Designing a minibinder against the protein GrpE

The target is the protein GrpE, possibly a single domain of it: MENLRRRTELDIEKAHKFALEKFINELLPVIDSLDRALEVADKANPDMSAMVEGIELTLKSMLDVVRKFGVEVIAETNVPLDPNVHQAIAMVESDDVAPGNVLGIMQKGYTLNGRTIRAAMVTVAKAKA
The starting design is a minibinder: MSLKERIRILLDSLMADFSKENLKRIAKEIKKLEKEISPEDAIFKEALKALRILIRTIKNAPDSAGEIVDELKNNVISKLYKILKKALN

Co-folded model of the target and the binder:
Amino acid sequence: MENLRRRTELDIEKAHKFALEKFINELLPVIDSLDRALEVADKANPDMSAMVEGIELTLKSMLDVVRKFGVEVIAETNVPLDPNVHQAIAMVESDDVAPGNVLGIMQKGYTLNGRTIRAAMVTVAKAKA
Amino acid sequence: MSLKERIRILLDSLMADFSKENLKRIAKEIKKLEKEISPEDAIFKEALKALRILIRTIKNAPDSAGEIVDELKNNVISKLYKILKKALN
């Protein structure tokens, strides 16, 4: 009787944790849309500086919120490629970044409580031939 | 009614009524209005899309997400509202 009750309570806890993690995962497209807004700013009207600053502050706030709940961003360059958190999409010759290190971030990745929920899509430096 | 006025009314309605039924309605209306936004207003369009995705995600939030929903409303939706509202002037 005690073991069945404990098993049922563990199942309920796992269901709640999974639902919360799914909700947090579904917030990543919001961050992606804010990142996209800043990307299009380089091609848009330069008179939009106030809106760009506002979006930057909003993105910072969004990241601060998700970080409170265990999200971390994978976006650092010039670090060794780590298949647990990176997905290499191209090898690119570089003078400045050591071969095998992340050269560029094509799409940011995210971990939740140390577990990768989306790998960063990256380019990786290779030696000049 | 102009596109700007229609968007302004939706933004004000969001801040006045955060019920799941209103979030669902506003997300649907924003999706329609995004198609009317000029490609030249790409920054505004992406910010409005961010708002739509956020309120749709909150509408579907599990009960256990109440604290993070409150944080998103107070710190993210409020900022998006101000930015988008100012851009409509």
Every structure and every binding effect described here is calculated, and none has been measured.

1. The first step makes four swaps in the binder: Ala50 to Trp, Ile53 to Pro, Ile68 to Tyr and Ile83 to Tyr. Ala50 and Ile53, on helix 3, touch the target's Leu34 and Val30. On helix 4, Ile68 touches Phe23 and Phe69, and Ile83 touches Met51 and Gly54. Predicted affinity decreases greatly, and the starting design remains the incumbent. The model no longer settles on a trustworthy pose, so there are no new contacts to read. Proline tends to disrupt helices and the aromatic replacements are bulky, so any of the four could be costly.

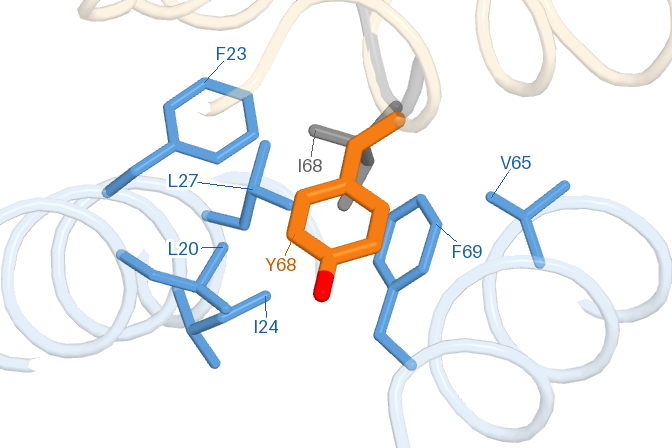
Binder Ile68 to Tyr, old side chain gray and new one orange, with the target's Phe23, Leu27, Val65 and Phe69 among the residues in blue. The close-ups each come from a single predicted structure, whose polar contacts are dashed; some don't hold up in repeat predictions, and the text doesn't count them.

2. Four swaps on helix 4 come next: Glu67 to Arg, Leu72 to Ala, Val76 to Ala and Lys79 to Arg. Glu67 lies against the target's Phe69. Leu72 reaches Phe23, Leu27, Met62 and Val65, while Val76 touches Ser61 and Met62. Lys79 contacts Thr58 and hydrogen-bonds to Ser61. The result is a large decrease in predicted affinity, so the incumbent stands. Again the binding mode is too uncertain to interpret. Shrinking Leu72 probably gives up nonpolar contact, but the four effects cannot be separated.

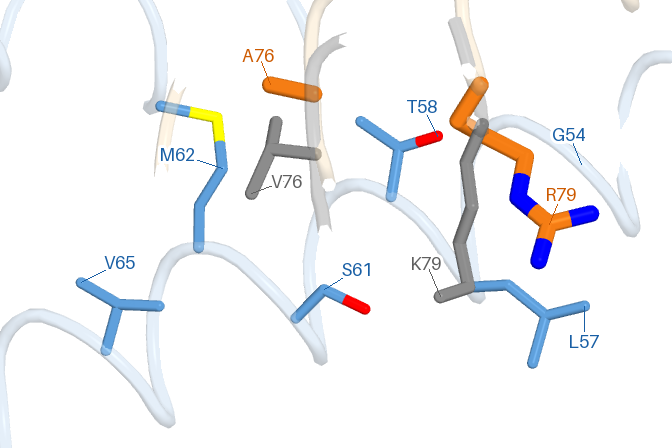
Binder Lys79 to Arg and Val76 to Ala, with the target's Thr58, Ser61, Met62 and Val65 among the residues drawn.

3. A single swap follows, Val76 to Pro, at the helix 4 position that touches the target's Ser61 and Met62. Predicted affinity increases, and the proline is carried forward in a new incumbent. Pro76 keeps both contacts and adds Val65, while the binder's Val69 now reaches Phe23. Against that, Lys79 loses its hydrogen bond to Ser61. The added nonpolar contact may outweigh this loss, although proline is usually awkward within a helix and the contacts do not fully explain the gain.

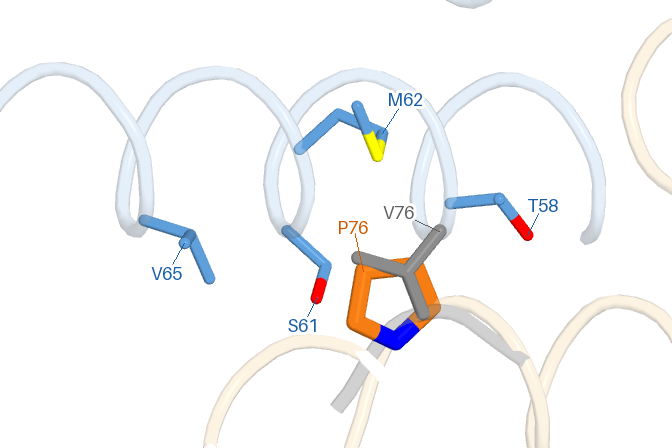
Binder Val76 to Pro, with the target's Thr58, Ser61, Met62 and Val65.

4. This step pairs Glu46 to Ser on helix 3 with Leu72 to Lys on helix 4. In the incumbent, Glu46 rests against the target's Arg36 and Ala37 and forms a salt bridge with Arg36. Leu72 still sits among Phe23, Leu27, Met62 and Val65. With both swaps made, predicted affinity decreases greatly; neither is kept. No reliable pose emerges. A charged lysine suits those nonpolar neighbors poorly, and serine cannot replace glutamate's charge, so either swap, or both, may be responsible.

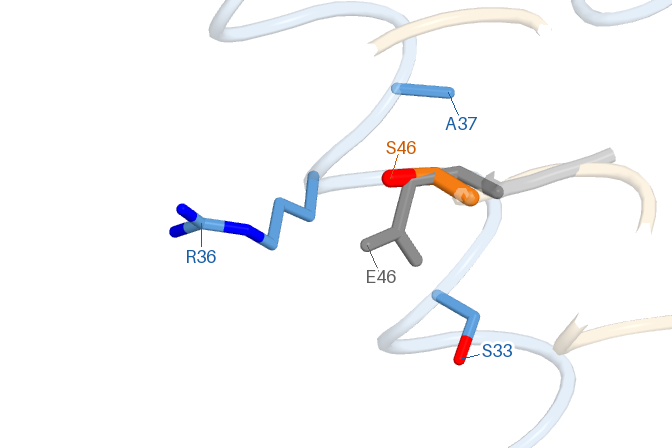
Binder Glu46 to Ser, with the target's Ser33, Arg36 and Ala37.

5. Here Glu46 changes alone, to Gln. The two side chains are nearly the same size, but glutamine is uncharged, and the glutamate it replaces has a salt bridge with the target's Arg36. This one swap brings a large decrease in predicted affinity, leaving the incumbent in place. Gln46 still touches Arg36 and Ala37, but the salt bridge is gone. Elsewhere, the binder's Ser64 gains His16 and Pro76 loses Ser61. The missing negative charge opposite Arg36 is the likeliest reason.

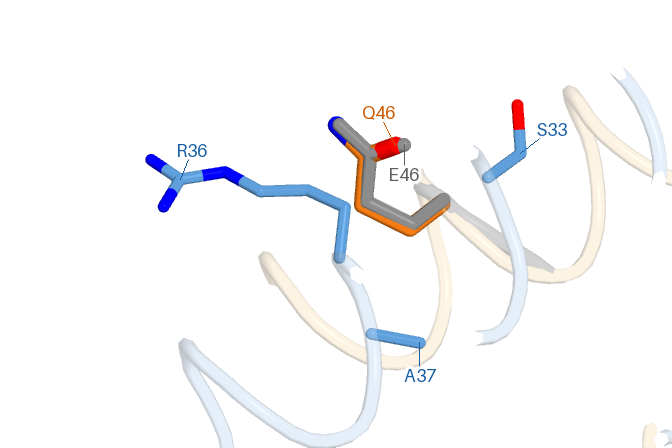
Binder Glu46 to Gln, with the target's Ser33, Arg36 and Ala37.

6. Four nonpolar residues are swapped together: Ile43 to Leu, Leu54 to Asp, Leu80 to Gly and Ile83 to Asn. On helix 3, Ile43 touches the target's Ala41, Met48 and Met51, and Leu54 touches Val30. On helix 4, Leu80 meets Thr58, and Ile83 meets Gly54 and Ile55. Predicted affinity falls by a large amount, and the incumbent is retained. The prediction offers no dependable contacts. Three swaps replace nonpolar side chains with a charge, a polar group or almost nothing, which probably weakens the interface, but no single culprit can be named.

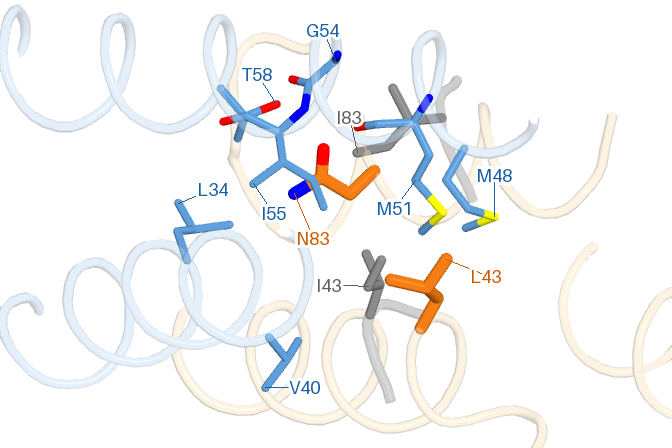
Binder Ile43 to Leu and Ile83 to Asn, with the variant laid onto the earlier design's pose and the target's Met48, Met51, Gly54 and Ile55 among the residues drawn.

7. Two charged residues change: Lys49 to Asp on helix 3 and Glu71 to Val on helix 4. Lys49 makes only marginal contact with the target's Ser33. Glu71 has more to lose, lying against Val65 and Lys68 and forming a salt bridge with Lys68. There is a large decrease in predicted affinity, so both swaps are dropped. The model finds no convincing pose. Valine cannot pair with Lys68, which may matter most, but the charge reversal at position 49 cannot be excluded.

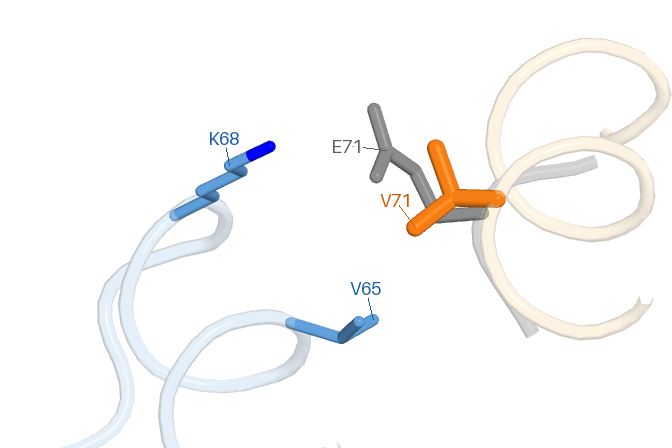
Binder Glu71 to Val, with the variant laid onto the earlier design's pose and the target's Val65 and Lys68.

8. Position 76 returns alone, as Pro76 to Ala. In the incumbent, the proline touches the target's Ser61, Met62 and Val65. Predicted affinity is essentially unchanged, and the incumbent keeps its proline. The binder does, however, adopt a different pose, in which the backbone of Ala76 hydrogen-bonds to the target's Ser33. With the whole arrangement altered, the contacts cannot say why the two designs come out level. Proline does not appear to be strictly required.

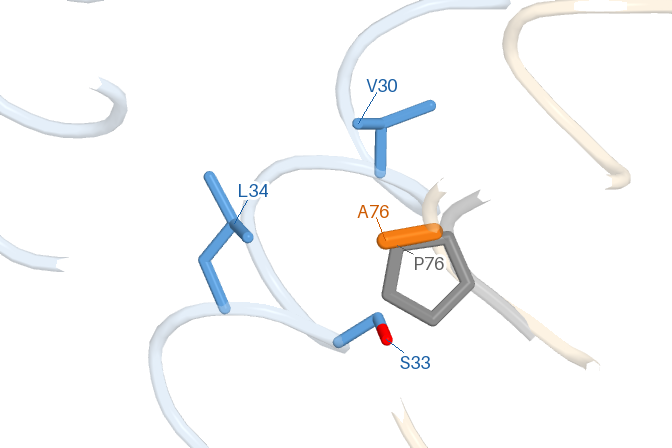
Binder Pro76 to Ala, with the old binder laid onto the new pose and the target's Val30, Ser33 and Leu34.

9. The next swap, Ala61 to Asp, lies in the loop between helices 3 and 4. Ala61 is small and nonpolar, and it touches the target's Phe23. Changing it alone decreases predicted affinity greatly, and the alanine stays. No pose can be relied on here either. A negative charge beside a nonpolar aromatic ring is a poor match, which probably accounts for at least part of the loss.

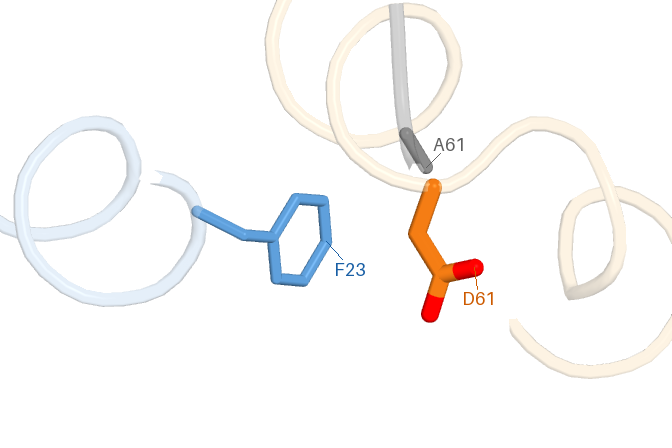
Binder Ala61 to Asp, with the variant laid onto the earlier design's pose and the target's Phe23.

10. Four swaps are combined: Glu46 to Gln, Thr57 to Tyr, Ala65 to Leu and Pro76 to Gly. Glu46 pairs with the target's Arg36, and Thr57 touches Phe23, Glu26 and Leu27. Ala65, in the loop, meets Phe23, while Pro76 meets Ser61, Met62 and Val65. Predicted affinity drops by a large margin, and the incumbent is unchanged. Tyr57 keeps its neighbors and adds a hydrogen bond to the backbone of Phe23, and Leu65 adds Leu20. But Gln46 loses the salt bridge, Gly76 has little contact left, and Pro62 loses Ala19 and Phe23. Since Glu46 to Gln was costly alone, it probably contributes here; the other shares are unknown.

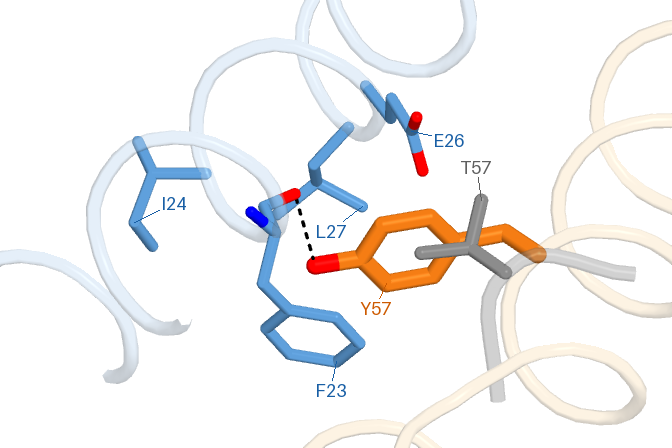
Binder Thr57 to Tyr, with the target's Phe23, Ile24, Glu26 and Leu27.

11. This step trims one side chain slightly, Ile43 to Val on helix 3. Ile43 touches the target's Ala41, Met48 and Met51. Predicted affinity decreases, plainly though not drastically, and isoleucine stays. Val43 keeps all those contacts and even adds Val40, so the contacts do not explain the drop. Valine is slightly smaller, and may simply fill the space less well.

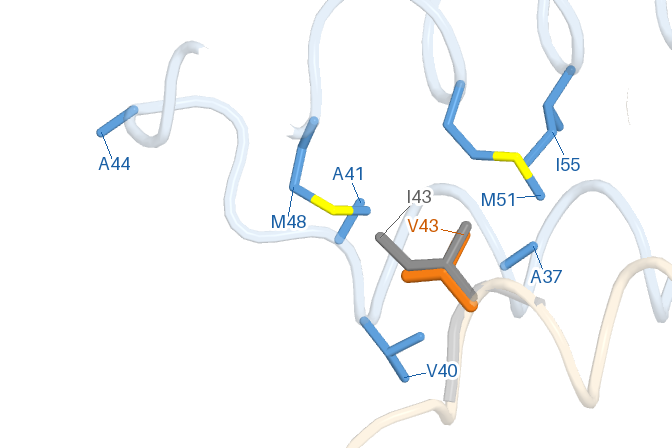
Binder Ile43 to Val, with the target's Val40, Ala41, Met48 and Met51 among the residues drawn.

12. Two swaps each bring in a hydroxyl group: Phe44 to Tyr on helix 3 and Ile83 to Thr on helix 4. Phe44 touches the target's Met51, and Ile83 touches Gly54 and Ile55. Predicted affinity increases, and both swaps pass into the new incumbent. Tyr44 keeps Met51, while Thr83 touches Met51 and Gly54. Nearby, the binder's Ile43 gains Ala37 and Ile55, and Ala47 gains Ile55. This extra nonpolar contact may help, but the credit cannot be divided between the swaps.

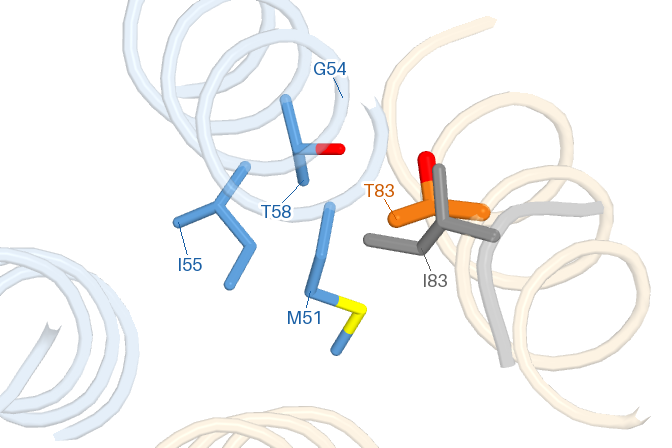
Binder Ile83 to Thr, with the target's Met51, Gly54, Ile55 and Thr58.

13. Another set of four: Ala50 to Asn, Ala65 to Trp, Leu80 to Tyr and Lys86 to Leu. The binder's Ala50 touches the target's Leu34, Ala65 touches Phe23 and Leu80 touches Thr58. Lys86 only grazes the target's Ala50. Together they cause a large decrease in predicted affinity, and none is adopted. The pose is too uncertain to give contacts. Position 50 has now fared badly with two side chains larger than alanine, which hints at limited room, though both arrived in company.

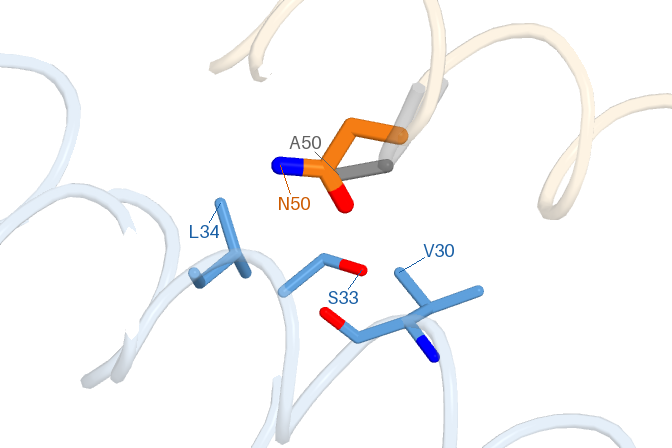
Binder Ala50 to Asn, with the target's Val30, Ser33 and Leu34.

14. The swaps now are Ala42 to Asn, Ile53 to Trp, Thr83 to Ile and Lys86 to Tyr. Ala42 touches the target's Val40, Ile53 touches Pro29 and Val30, and Thr83 touches Met51 and Gly54. Lys86 is again at the fringe, near the target's Ala50. Predicted affinity decreases greatly, so the incumbent holds. Asn42 keeps Val40, Trp53 keeps only Pro29, Ile83 trades Met51 for Ile55, and Tyr86 settles against Ala50. Tryptophan's bulk may fit poorly at position 53, but these modest changes do not account for so large a loss.

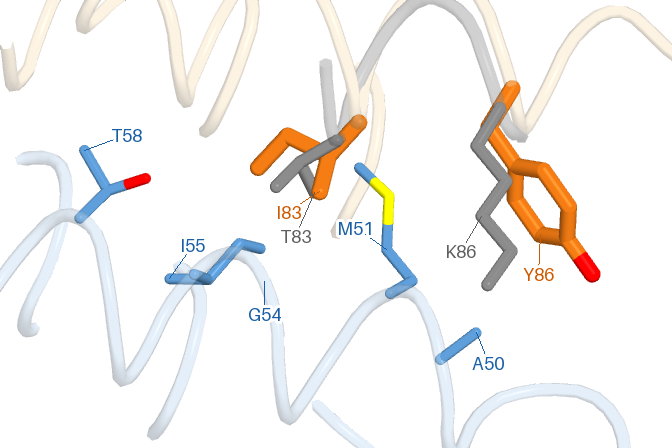
Binder Thr83 to Ile and Lys86 to Tyr, with the target's Ala50, Met51, Gly54 and Ile55 among the residues drawn.

15. Glu67 to Lys reverses a charge at the start of helix 4, where the glutamate lies against the target's Phe69. Predicted affinity stays about the same, and the incumbent keeps Glu67. Lys67 still touches Phe69, while the binder's Ile68 gains Ile24 and loses Val65. Both side chains have nonpolar stretches that can rest against an aromatic ring, which may be why the sign of the charge matters little.

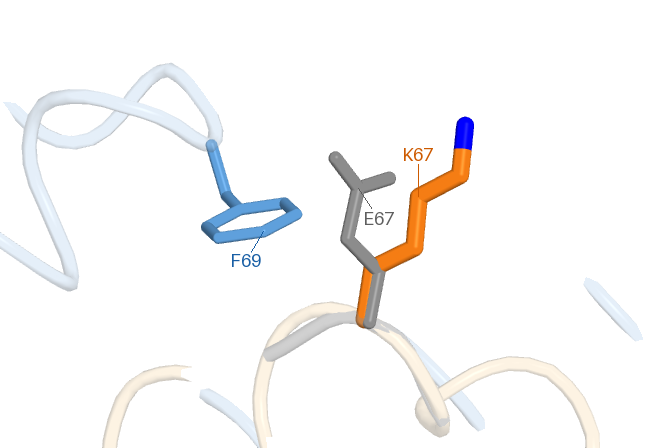
Binder Glu67 to Lys, with the target's Phe69.

16. Proline enters at one site and leaves another: Ala42 to Pro on helix 3 and Pro76 to Leu on helix 4. Ala42 touches the target's Val40, and Pro76 touches Ser61 and Met62. Predicted affinity decreases, and both swaps are set aside. Pro42 keeps Val40, and Leu76 adds Thr58. Meanwhile, Ala47 loses Ile55, Leu54 loses Met62 and Lys79 loses Leu57. These scattered losses may explain the decline, but they cannot be assigned to either swap.

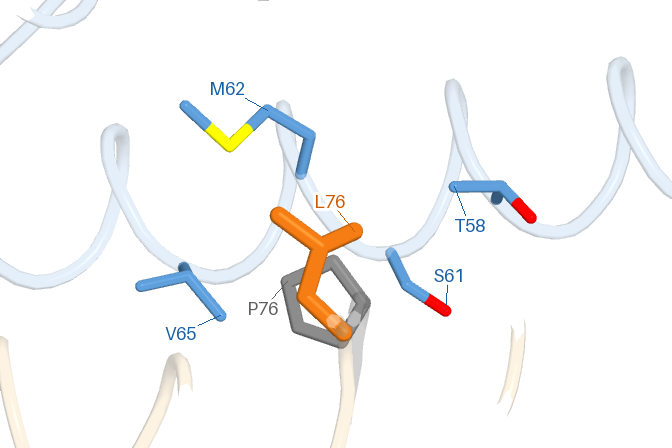
Binder Pro76 to Leu, with the target's Thr58, Ser61, Met62 and Val65.

17. In the loop, Ala65 to Arg replaces a small side chain with a long, positively charged one. Ala65 touches the target's Phe23. Predicted affinity barely moves, and the incumbent keeps alanine. Arg65 holds Phe23 and also reaches Leu20, but the binder's Pro62 loses Ala19 and Phe23, and Val69 loses Phe23. The new contact and the lost ones may roughly cancel.

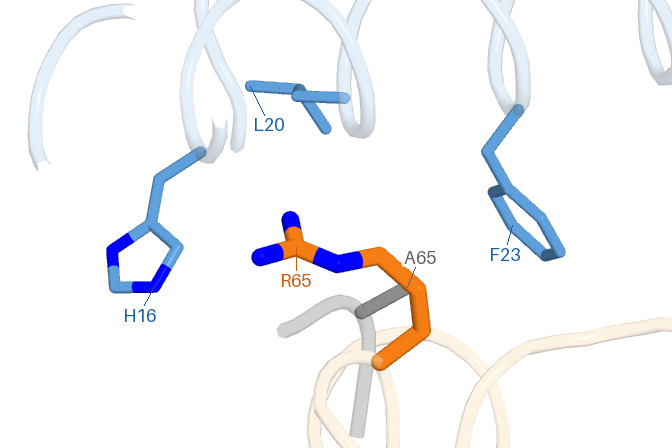
Binder Ala65 to Arg, with the target's His16, Leu20 and Phe23.

18. Four swaps are made: Leu3 to Met, Ile53 to Leu, Ala65 to Val and Glu67 to Lys. Leu3, on helix 1, has no steady contact with the target. Ile53 touches Pro29 and Val30, Ala65 touches Phe23 and Glu67 touches Phe69. Predicted affinity increases, and all four enter the new incumbent. Leu53 keeps Pro29 but not Val30, Val65 touches Ala19 and Phe23, and Lys67 keeps Phe69. Pro62 loses Ala19 and Phe23. Val65 offers more nonpolar surface than alanine, which may help, but the contacts do not clearly explain the gain or show which swap brings it.

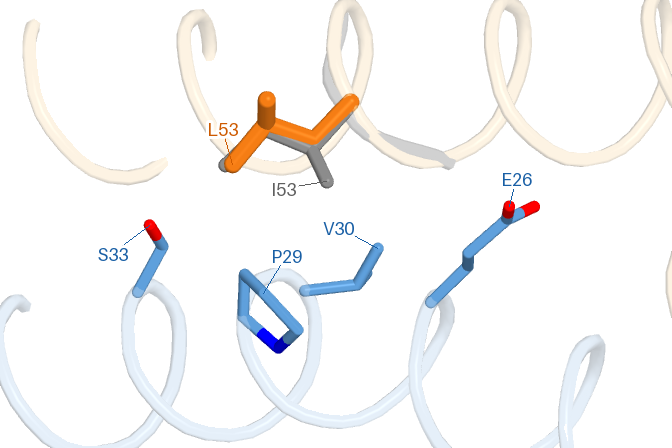
Binder Ile53 to Leu, with the target's Glu26, Pro29, Val30 and Ser33.

19. Ala47 to Ser, Leu53 to Met, Leu54 to Trp and Ser64 to Thr are tried together. Ala47 touches the target's Ile55, Leu53 touches Pro29, Leu54 touches Val30 and Met62, and Ser64 touches His16. Predicted affinity decreases, and the incumbent stays. Ser47 has only faint contacts, Met53 adds Val30, Trp54 adds Thr58 and Thr64 keeps His16. The binder's Ala50 gains Ser33, but Ile68 loses Val65 and Leu80 loses Thr58. Tryptophan's size may disturb its neighbors, though the mixed contacts leave the cause open.

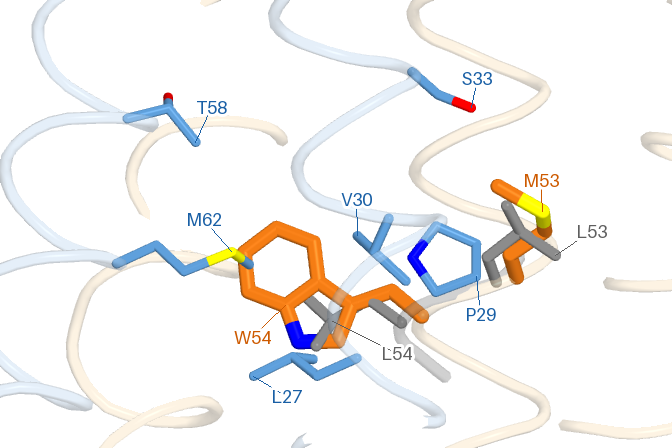
Binder Leu54 to Trp and Leu53 to Met, with the target's Pro29, Val30, Thr58 and Met62 among the residues drawn.

The best design overall is the incumbent from step 18. It carries Leu3 to Met, Phe44 to Tyr, Ile53 to Leu, Ala65 to Val, Glu67 to Lys, Val76 to Pro and Ile83 to Thr, and its predicted affinity is greatly increased over the start.

Final design: MSMKERIRILLDSLMADFSKENLKRIAKEIKKLEKEISPEDAIYKEALKALRLLIRTIKNAPDSVGKIVDELKNNPISKLYKTLKKALN

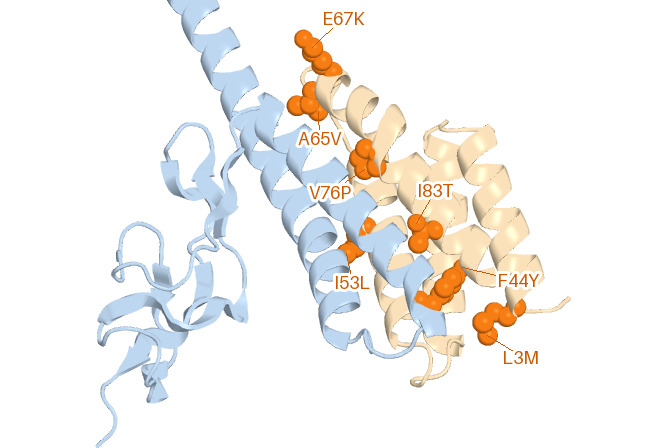
The whole final complex, target pale blue and binder pale orange, with the side chains that differ from the start shown as orange spheres.

What this target wants from a binder, as far as the predictions show, is a largely nonpolar surface from helices 3 and 4, with charges at a few chosen points. Leu72 is central, set among Phe23, Leu27, Met62 and Val65. The predictions favor keeping it large and nonpolar: alanine and lysine both appeared in steps with large losses, though never alone. Ile43 should stay too, since even valine costs predicted affinity.

Negative charge is favored at position 46, near Arg36. Glutamine alone is very costly there, although the final pose shows contact with Arg36 without a salt bridge. Glu71 pairs with Lys68 and is best kept, with the caution that its replacement was tested alongside another swap.

Small side chains look right at positions 61 and 50. Aspartate at 61, beside Phe23, is clearly disfavored; larger residues at 50, near Leu34, failed only in groups.

Other positions are more forgiving. Position 65 accepts arginine without change, and valine there belongs to an improved set. Position 67 takes glutamate or lysine against Phe69. At 76, proline improves on valine and alanine matches proline, while glycine and leucine appeared only in weaker combinations. Tyr44 and Thr83 improved the design as a pair, so their separate worth is unknown.

What to avoid, then, is charge against the nonpolar patches, loss of the negative charge facing Arg36, and several bulky swaps at once.